Researcher: The target is an accessory gland protein from Pancrustacea: MIKTASPSDDLPIGTDKQGNIVLKIQAKPGAKVNGITGMDSEGVGVQISAPPVEGEANSELVKYIASVLGLRKSDVSLDRGSRSRQKTLVVTGSCITKEDVLNKLKMEIDRN

The starting nanobody, numbered sequentially along its chain: EVQLVESGGGLVQAGGSLRLSCVASGINLNGNLNAWYRQPPGNERDWVATIGNRSAYYADSVKGRFTVSRDNAKNTLYLQMNSLEPEDTATYYCWDWKNLIWGQGTLVTVSS

The predicted pose of the binder on its target:
């Protein structure tokens, strides 16, 4: 059996030990509208329609990503990077796959 | 000017093989996440495969038959398609997640 999970994976969408989806995010607060701005090995670029105030930007980021993925806000949590533009979000309580995430991110890019 | 140009499409019999190329100019593919998508006639564009520097991911429908690769020295993304089925008939597009750029597409027709 080929193991696909690796610490050296360069996709910003991964899984943790419990099988939860883990997203690396590069956040940019202070935008007029929420949006997905691209993706590379360092993360999914996300612009956030919220003031550059830590709690407000983090809350809006979690809400926005949950909406893009078609999930409840409670299904998405901020795991790391509360005070950083480089953040880690974890998706729990869902059977969403990496393919689902890629498709939904692409759909959001296409909508804008 | 930034461009992605696909080539290698054509008519092939079921069970056959085909290799697609996507040459990038104006950007360097090294460090980017690149993908192949396909659009069957009359349908939406579907994800096929994604590649970073070390890892590749595939849609379930193509696993074991298709291989994505990248030659960073030639700035070229490849898709090797084996055991082709009529359901693989589509226009194939390369995509760069960093710059949000599509190629123009190359048509693959698989006859039974």
């Amino acid at each position: 059996m080929i193991k696909t999970a690796s610490p050296s994976d360069d996709l910003p969408i991964g899984t943790d030990k419990q099988g939860n989806i883990v997203l690396k995010i590069q956040a940019k607060p202070g935008a007029k509208v929420n949006g997905i701005t691209g993706m590379d090995s360092e993360g999914v670029g996300v612009q956030i329609s919220a003031p550059p105030v830590e709690g407000e930007a983090n809350s809006e980021l979690v809400k926005y990503i949950a909406s893009v993925l078609g999930l409840r806000k409670s299904d998405v949590s901020l795991d790391r990077g509360s005070r950083s533009r480089q953040k880690t979000l974890v998706v729990t309580g869902s059977c969403i796959t990496k393919e689902d995430v890629l498709n939904k991110l692409k759909m959001e890019i296409d909508r804008n | 000017e930034v461009q992605l140009v696909e080539s290698g499409g054509g008519l092939v019999q079921a069970g056959g093989s085909l290799r697609l190329s996507c040459v990038a100019s104006g950007i360097n593919l090294n460090g980017n996440l690149n993908a192949w998508y396909r659009q069957p006639p009359g349908n939406e564009r579907d994800w096929v495969a994604t590649i970073g520097n070390r890892s590749a991911y595939y849609a379930d429908s193509v696993k074991g038959r298709f291989t994505v690769s990248r030659d960073n020295a030639k700035n070229t993304l490849y898709l090797q398609m084996n055991s082709l089925e009529p359901e693989d008939t589509a226009t194939y597009y390369c995509w760069d997640w960093k710059n949000l750029i599509w190629g123009q597409g190359t048509l693959v027709t698989v006859s039974s």

Modeller: All structures and outcomes here come from prediction, with no binding measured.

Researcher: The first design makes p.Gly31Ser and p.Leu33Lys in the binder's CDR1. Gly31 grazes the target's Asp40 and Ser41, while Leu33 rests against its Leu11, Pro12, Met39 and Asp40. Do these edits reduce affinity?

Modeller: Yes, predicted affinity falls sharply, and no reliable binding arrangement emerges. A charged lysine may suit that largely hydrophobic patch poorly, though the serine could contribute. The starting design stays.

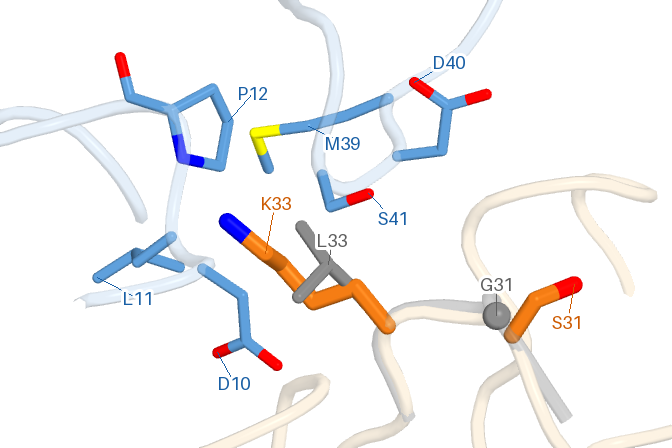
p.Leu33Lys and p.Gly31Ser, overlaid on the earlier pose near the target's Leu11, Met39 and Asp40, with old side chains gray, new ones orange and target residues blue. The close-ups each come from a single predicted structure, whose polar contacts are dashed; only those that persist from model to model count as bonds in the text.

Researcher: Next come p.Leu33Asp and, in CDR2, p.Asn53Thr and p.Ser55Gln. Leu33 covers that patch, Asn53's backbone hydrogen-bonds to the target's Asp10, and Ser55 bonds to its Asp9. Is this favourable?

Modeller: No, it is predicted to be very unfavourable, with no dependable pose, so it is dropped. Aspartate would put negative charge beside the target's Asp40 and remove hydrophobic packing, a plausible but unisolated cause.

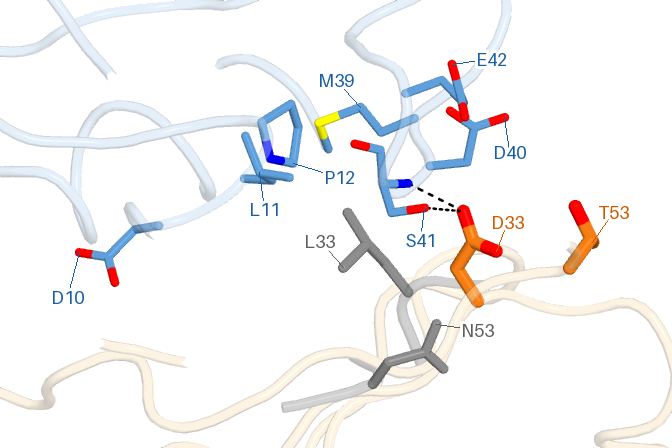
p.Leu33Asp and p.Asn53Thr with the target's Asp10, Leu11, Met39 and Asp40.

Researcher: Verdict on p.Gly31Ala with p.Trp97Tyr? Gly31 only brushes the target. Trp97, in CDR3, pairs backbones with the target's Met39 and lies against that residue, Leu105, Lys106 and Ile109.

Modeller: Strongly detrimental in the prediction, and neither edit is kept. The binder finds no convincing placement. A smaller ring might cover less surface, or alanine might restrict CDR1, but the two cannot be separated.

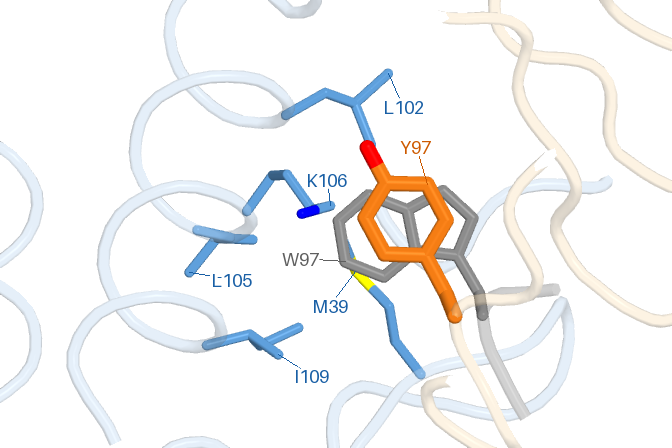
p.Trp97Tyr with the target's Met39, Leu105, Lys106 and Ile109.

Researcher: In which direction do p.Leu33Met and p.Arg54Tyr push binding? Leu33 sits on the hydrophobic patch, and CDR2's Arg54 leans on the target's Ser8 while its backbone bonds to Asp10.

Modeller: Steeply downward, as modelled, again without a trustworthy pose. Methionine is hydrophobic but unbranched, so shape may matter, as may losing a positive charge near the target's aspartates. The starting design stands.

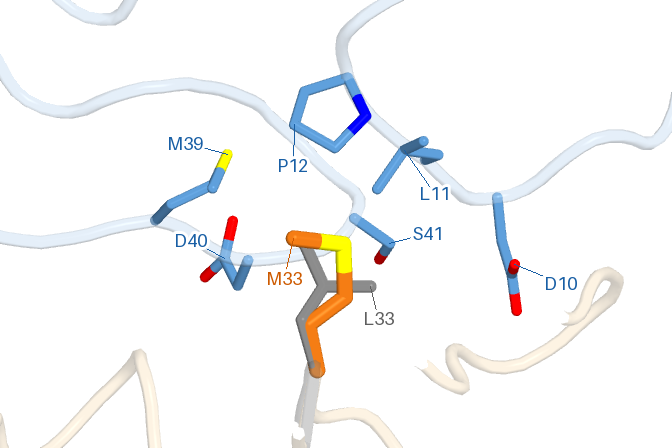
p.Leu33Met, overlaid on the earlier pose by the target's Leu11, Pro12 and Met39.

Researcher: Do p.Asn53Asp and p.Tyr58Leu reduce affinity? Asn53 has its backbone bond to the target's Asp10, and Tyr58, also in CDR2, makes no consistent contact.

Modeller: No, they raise predicted affinity greatly, making this the best design so far. Asp53 keeps the bond and Leu58 stays off the target. The binder's Arg45 now approaches the target's Lys106, a like charge. These contacts don't explain the gain.

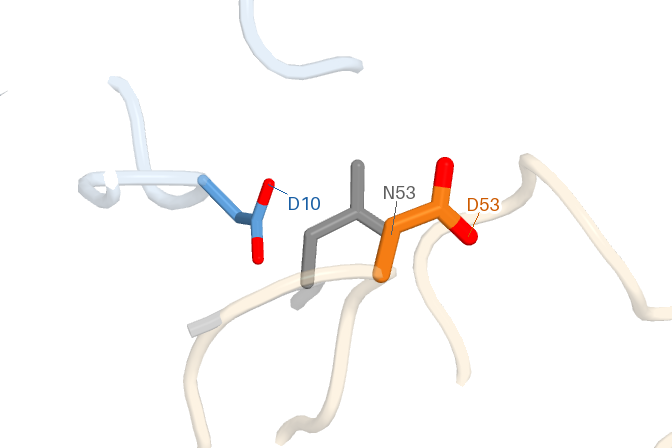
p.Asn53Asp beside the target's Asp10.

Researcher: Is adding p.Leu33Ile, p.Gly52Lys and p.Leu100Val favourable? Leu33 now meets the target's Asp10, Met39 and Asp40, CDR2's Gly52 skims its Asp10, and CDR3's Leu100 rests on its Thr37.

Modeller: No, the prediction is highly unfavourable and gives no reliable pose, so all three are discarded. Lysine may not fit where glycine sat, or valine may be too short to reach the target.

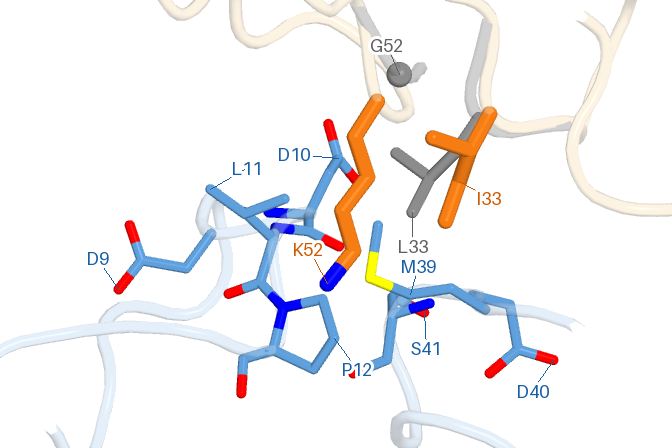
p.Leu33Ile and p.Gly52Lys, overlaid on the earlier pose near the target's Asp10, Leu11 and Met39.

Researcher: Verdict on p.Asp53Gly, p.Ala56Ser and p.Tyr57Leu, all in CDR2? Asp53's backbone bonds to the target's Asp10, and Ala56 has no regular partner. Tyr57 lies on the target's Leu11 and bonds to the backbone of Asp10 and Leu11.

Modeller: Beneficial by prediction, and this becomes the best design so far. The binder shifts. Leu57 packs against the target's Leu11 and Lys98, Gly53 grazes Asp10, and Ser56 grazes Leu11. The binder's Ser55 gains contacts with both, and its Leu33 trades Asp10 for Pro12. Its Tyr37 loses a bond to the target's Leu102 backbone, while its Arg45 leaves Lys106. Better hydrophobic fit and less charge repulsion may outweigh the lost bonds.

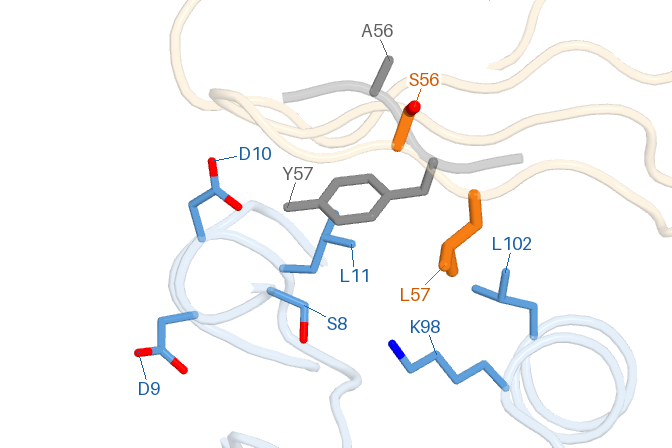
p.Tyr57Leu and p.Ala56Ser with the target's Asp10, Leu11 and Lys98.

Researcher: Which way do p.Gly31Ser, p.Leu33Phe and p.Ser55Asn push binding? Gly31's backbone now hydrogen-bonds to the target's Ser41, and Leu33 touches its Pro12, Met39 and Asp40. Ser55 bonds to the target's Pro7 backbone and Asp10, and rests on Leu11.

Modeller: Far downward in the model, so they are dropped. Phe33 additionally reaches the target's Leu11 and Ser41, but Ser31 and Asn55 lose their predecessors' hydrogen bonds, with Asn55 merely lying against Asp9 and Asp10. The bulky ring may displace the loops.

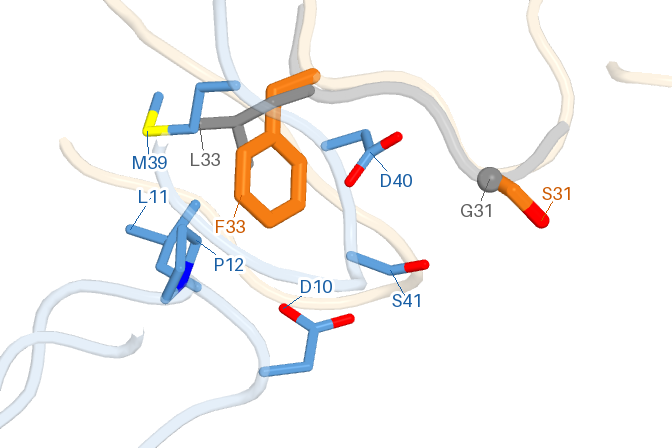
p.Leu33Phe and p.Gly31Ser with the target's Leu11, Met39, Asp40 and Ser41.

Researcher: Do p.Leu57Lys and p.Leu100Phe reduce affinity? Leu57 contacts the target's Leu11 and Lys98, and Leu100 now contacts its Ile109.

Modeller: Yes, computed affinity drops heavily and no credible pose remains. Lys57 would face a like charge in the target's Lys98, and phenylalanine may crowd Ile109. Both leucines stay.

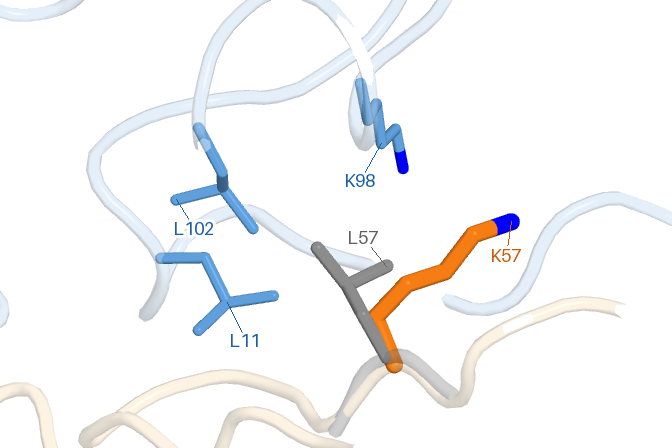
p.Leu57Lys, overlaid on the earlier pose beside the target's Leu11, Lys98 and Leu102.

Researcher: Are p.Gly53Asn and p.Leu58Tyr, which restore two starting residues, favourable? Gly53 brushes the target's Asp10, and Leu58 has no lasting contact.

Modeller: No, they are predicted to be unfavourable and are not kept. Asn53 regains its backbone bond to Asp10 and Tyr58 stays clear, but the binder's Lys98 stops packing against the target's Asp40. The effect may be indirect, through loop shape.

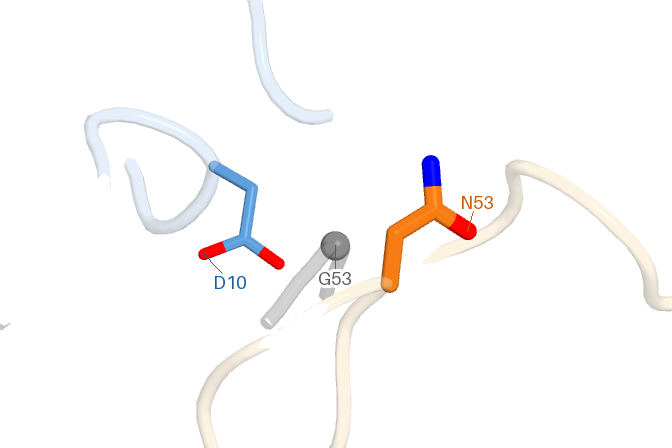
p.Gly53Asn beside the target's Asp10.

Researcher: Verdict on p.Arg54Gly with p.Leu57Phe? Arg54's backbone bonds to the target's Asp10, and Leu57 lies against its Leu11 and Lys98.

Modeller: Severely detrimental, as predicted, so both are discarded. Gly54 keeps the bond, Phe57 adds the target's Leu102, and the binder's Asp60 leaves the like-charged target Glu99. Those contacts don't explain the loss. Removing arginine might loosen the loop or weaken attraction to the target's aspartates.

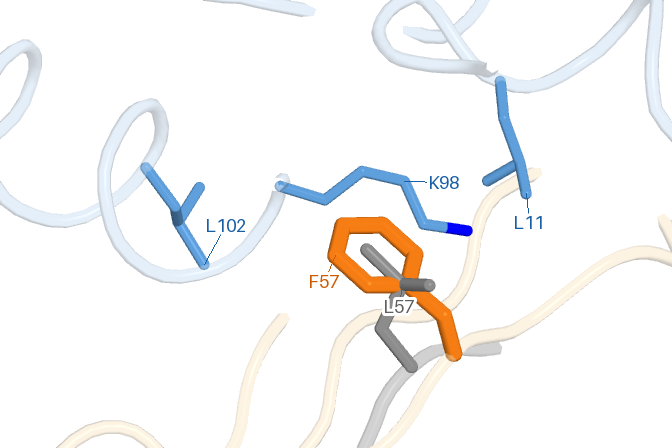
p.Leu57Phe with the target's Leu11, Lys98 and Leu102.

Researcher: Where do p.Asn32Leu and p.Leu33Ile push binding? In CDR1, Asn32 skims the target's Asp40, and Leu33 meets its Pro12, Met39 and Asp40.

Modeller: Upward in the prediction, giving the best design so far. Ile33 adds the target's Leu11, while Leu32 still only skims Asp40. The binder's Lys98 gains a salt bridge to Asp40, although its Ser55 loses a backbone bond to Asp10. Isoleucine may fill the patch better, which suggests its earlier setback came from the accompanying edits or the different background.

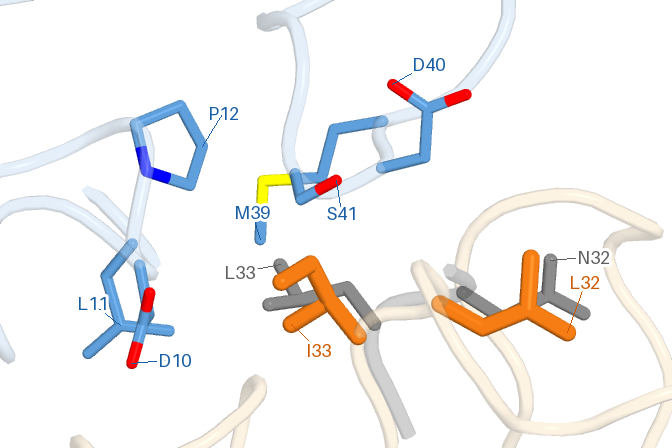
p.Leu33Ile and p.Asn32Leu with the target's Leu11, Pro12, Met39 and Asp40.

Researcher: Do p.Trp95Glu and p.Leu100Asp reduce affinity? In CDR3, Trp95 lies along the target's Lys106 and Leu100 against its Ile109.

Modeller: Yes, modelled affinity falls steeply, with no dependable pose, and they are dropped. Glutamate could in principle pair with lysine, but this helix face probably needs nonpolar cover, which both acids remove.

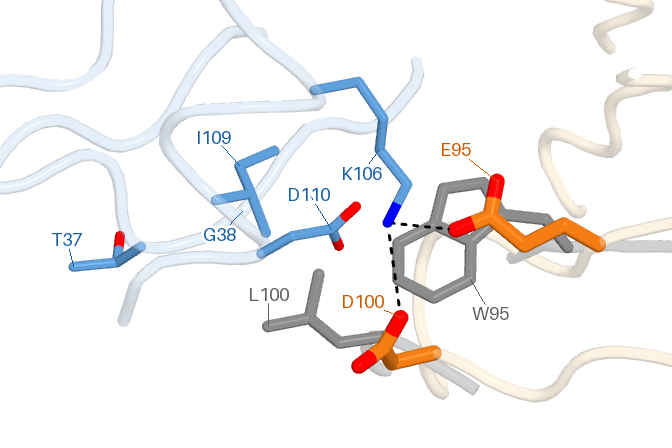
p.Leu100Asp and p.Trp95Glu with the target's Lys106, Ile109 and Asp110.

Researcher: Are p.Gly31Leu and p.Ser55Gln favourable? Gly31's backbone bonds to the target's Ser41. Ser55 now bonds to the target's Ser8 backbone and touches its Leu11.

Modeller: They are predicted to be about neutral, so the best design so far stands. Leu31 preserves the bonds, so glycine is apparently dispensable here. Gln55 packs against the target's Asp10 and Leu11 and bonds to Leu11's backbone, while the binder's Trp47 loses the target's Leu102. These changes may roughly cancel.

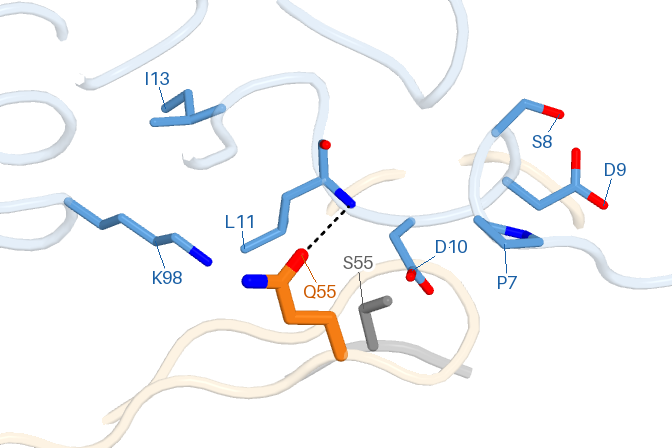
p.Ser55Gln with the target's Ser8, Asp10 and Leu11.

Researcher: Verdict on p.Gly52His and p.Leu100Tyr? Gly52 lightly touches the target's Asp10 and Leu11, and Leu100 rests on its Ile109.

Modeller: Strongly detrimental by prediction, leaving no convincing pose, so neither is kept. Both introduce rings where space may be tight, though either could be responsible.

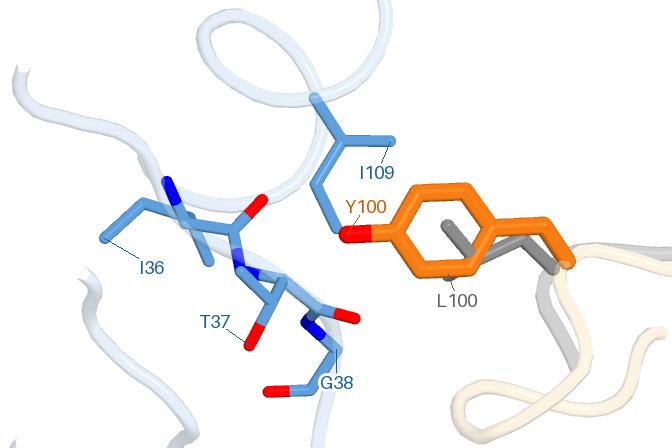
p.Leu100Tyr, overlaid on the earlier pose near the target's Thr37, Gly38 and Ile109.

Researcher: In which direction do p.Trp95Tyr and p.Trp97Tyr push binding? Trp95 contacts the target's Lys106. Trp97 pairs backbones with its Met39 and covers that residue, Leu105, Lys106 and Ile109.

Modeller: Predicted binding stays about where it is, and the tryptophans remain. Tyr95 holds Lys106. Tyr97 keeps Met39 and Lys106, exchanging Leu105 and Ile109 for Leu102. Either aromatic seems adequate here, so tyrosine's earlier setback may reflect the accompanying Ala31 or the starting background.

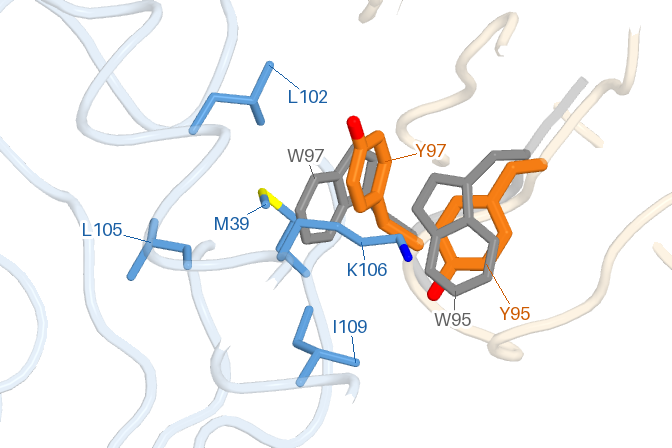
p.Trp97Tyr and p.Trp95Tyr with the target's Met39, Leu102 and Lys106.

Researcher: Which design is best overall?

Modeller: The one carrying p.Asn32Leu, p.Leu33Ile, p.Asn53Gly, p.Ala56Ser, p.Tyr57Leu and p.Tyr58Leu, predicted to bind far better than the start, with a confidently modelled interface: EVQLVESGGGLVQAGGSLRLSCVASGINLNGLINAWYRQPPGNERDWVATIGGRSSLLADSVKGRFTVSRDNAKNTLYLQMNSLEPEDTATYYCWDWKNLIWGQGTLVTVSS

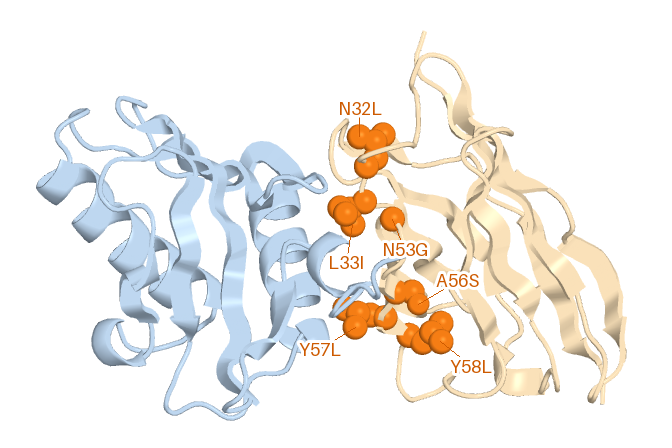
The final complex, with the target pale blue, the binder pale orange and side chains that differ from the start as orange spheres.

Researcher: What does this target want from a binder?

Modeller: The predictions favour branched hydrophobic side chains around the target's Leu11: binder Ile33, which also covers Pro12 and Met39, and Leu57, which reaches the target's Lys98. Along the target's helix, they favour aromatics at binder positions 95 and 97 against Lys106, supported by framework Trp102, with Leu100 on Ile109 and Trp47 on Glu99 and Leu102.

Polar contacts complete the interface. The binder's backbone bonds to the target's Ser41 from position 31 and to Met39 from 97 and 98. The binder's Lys98 forms a salt bridge with Asp40, and serine or glutamine at 55 bonds to the target's backbone.

The predictions argue against charge at binder positions 33, 57, 95 and 100, a ring at 33, bulk at 52, and replacing Arg54 or Leu100. Every design combines edits, so these individual preferences remain inferences.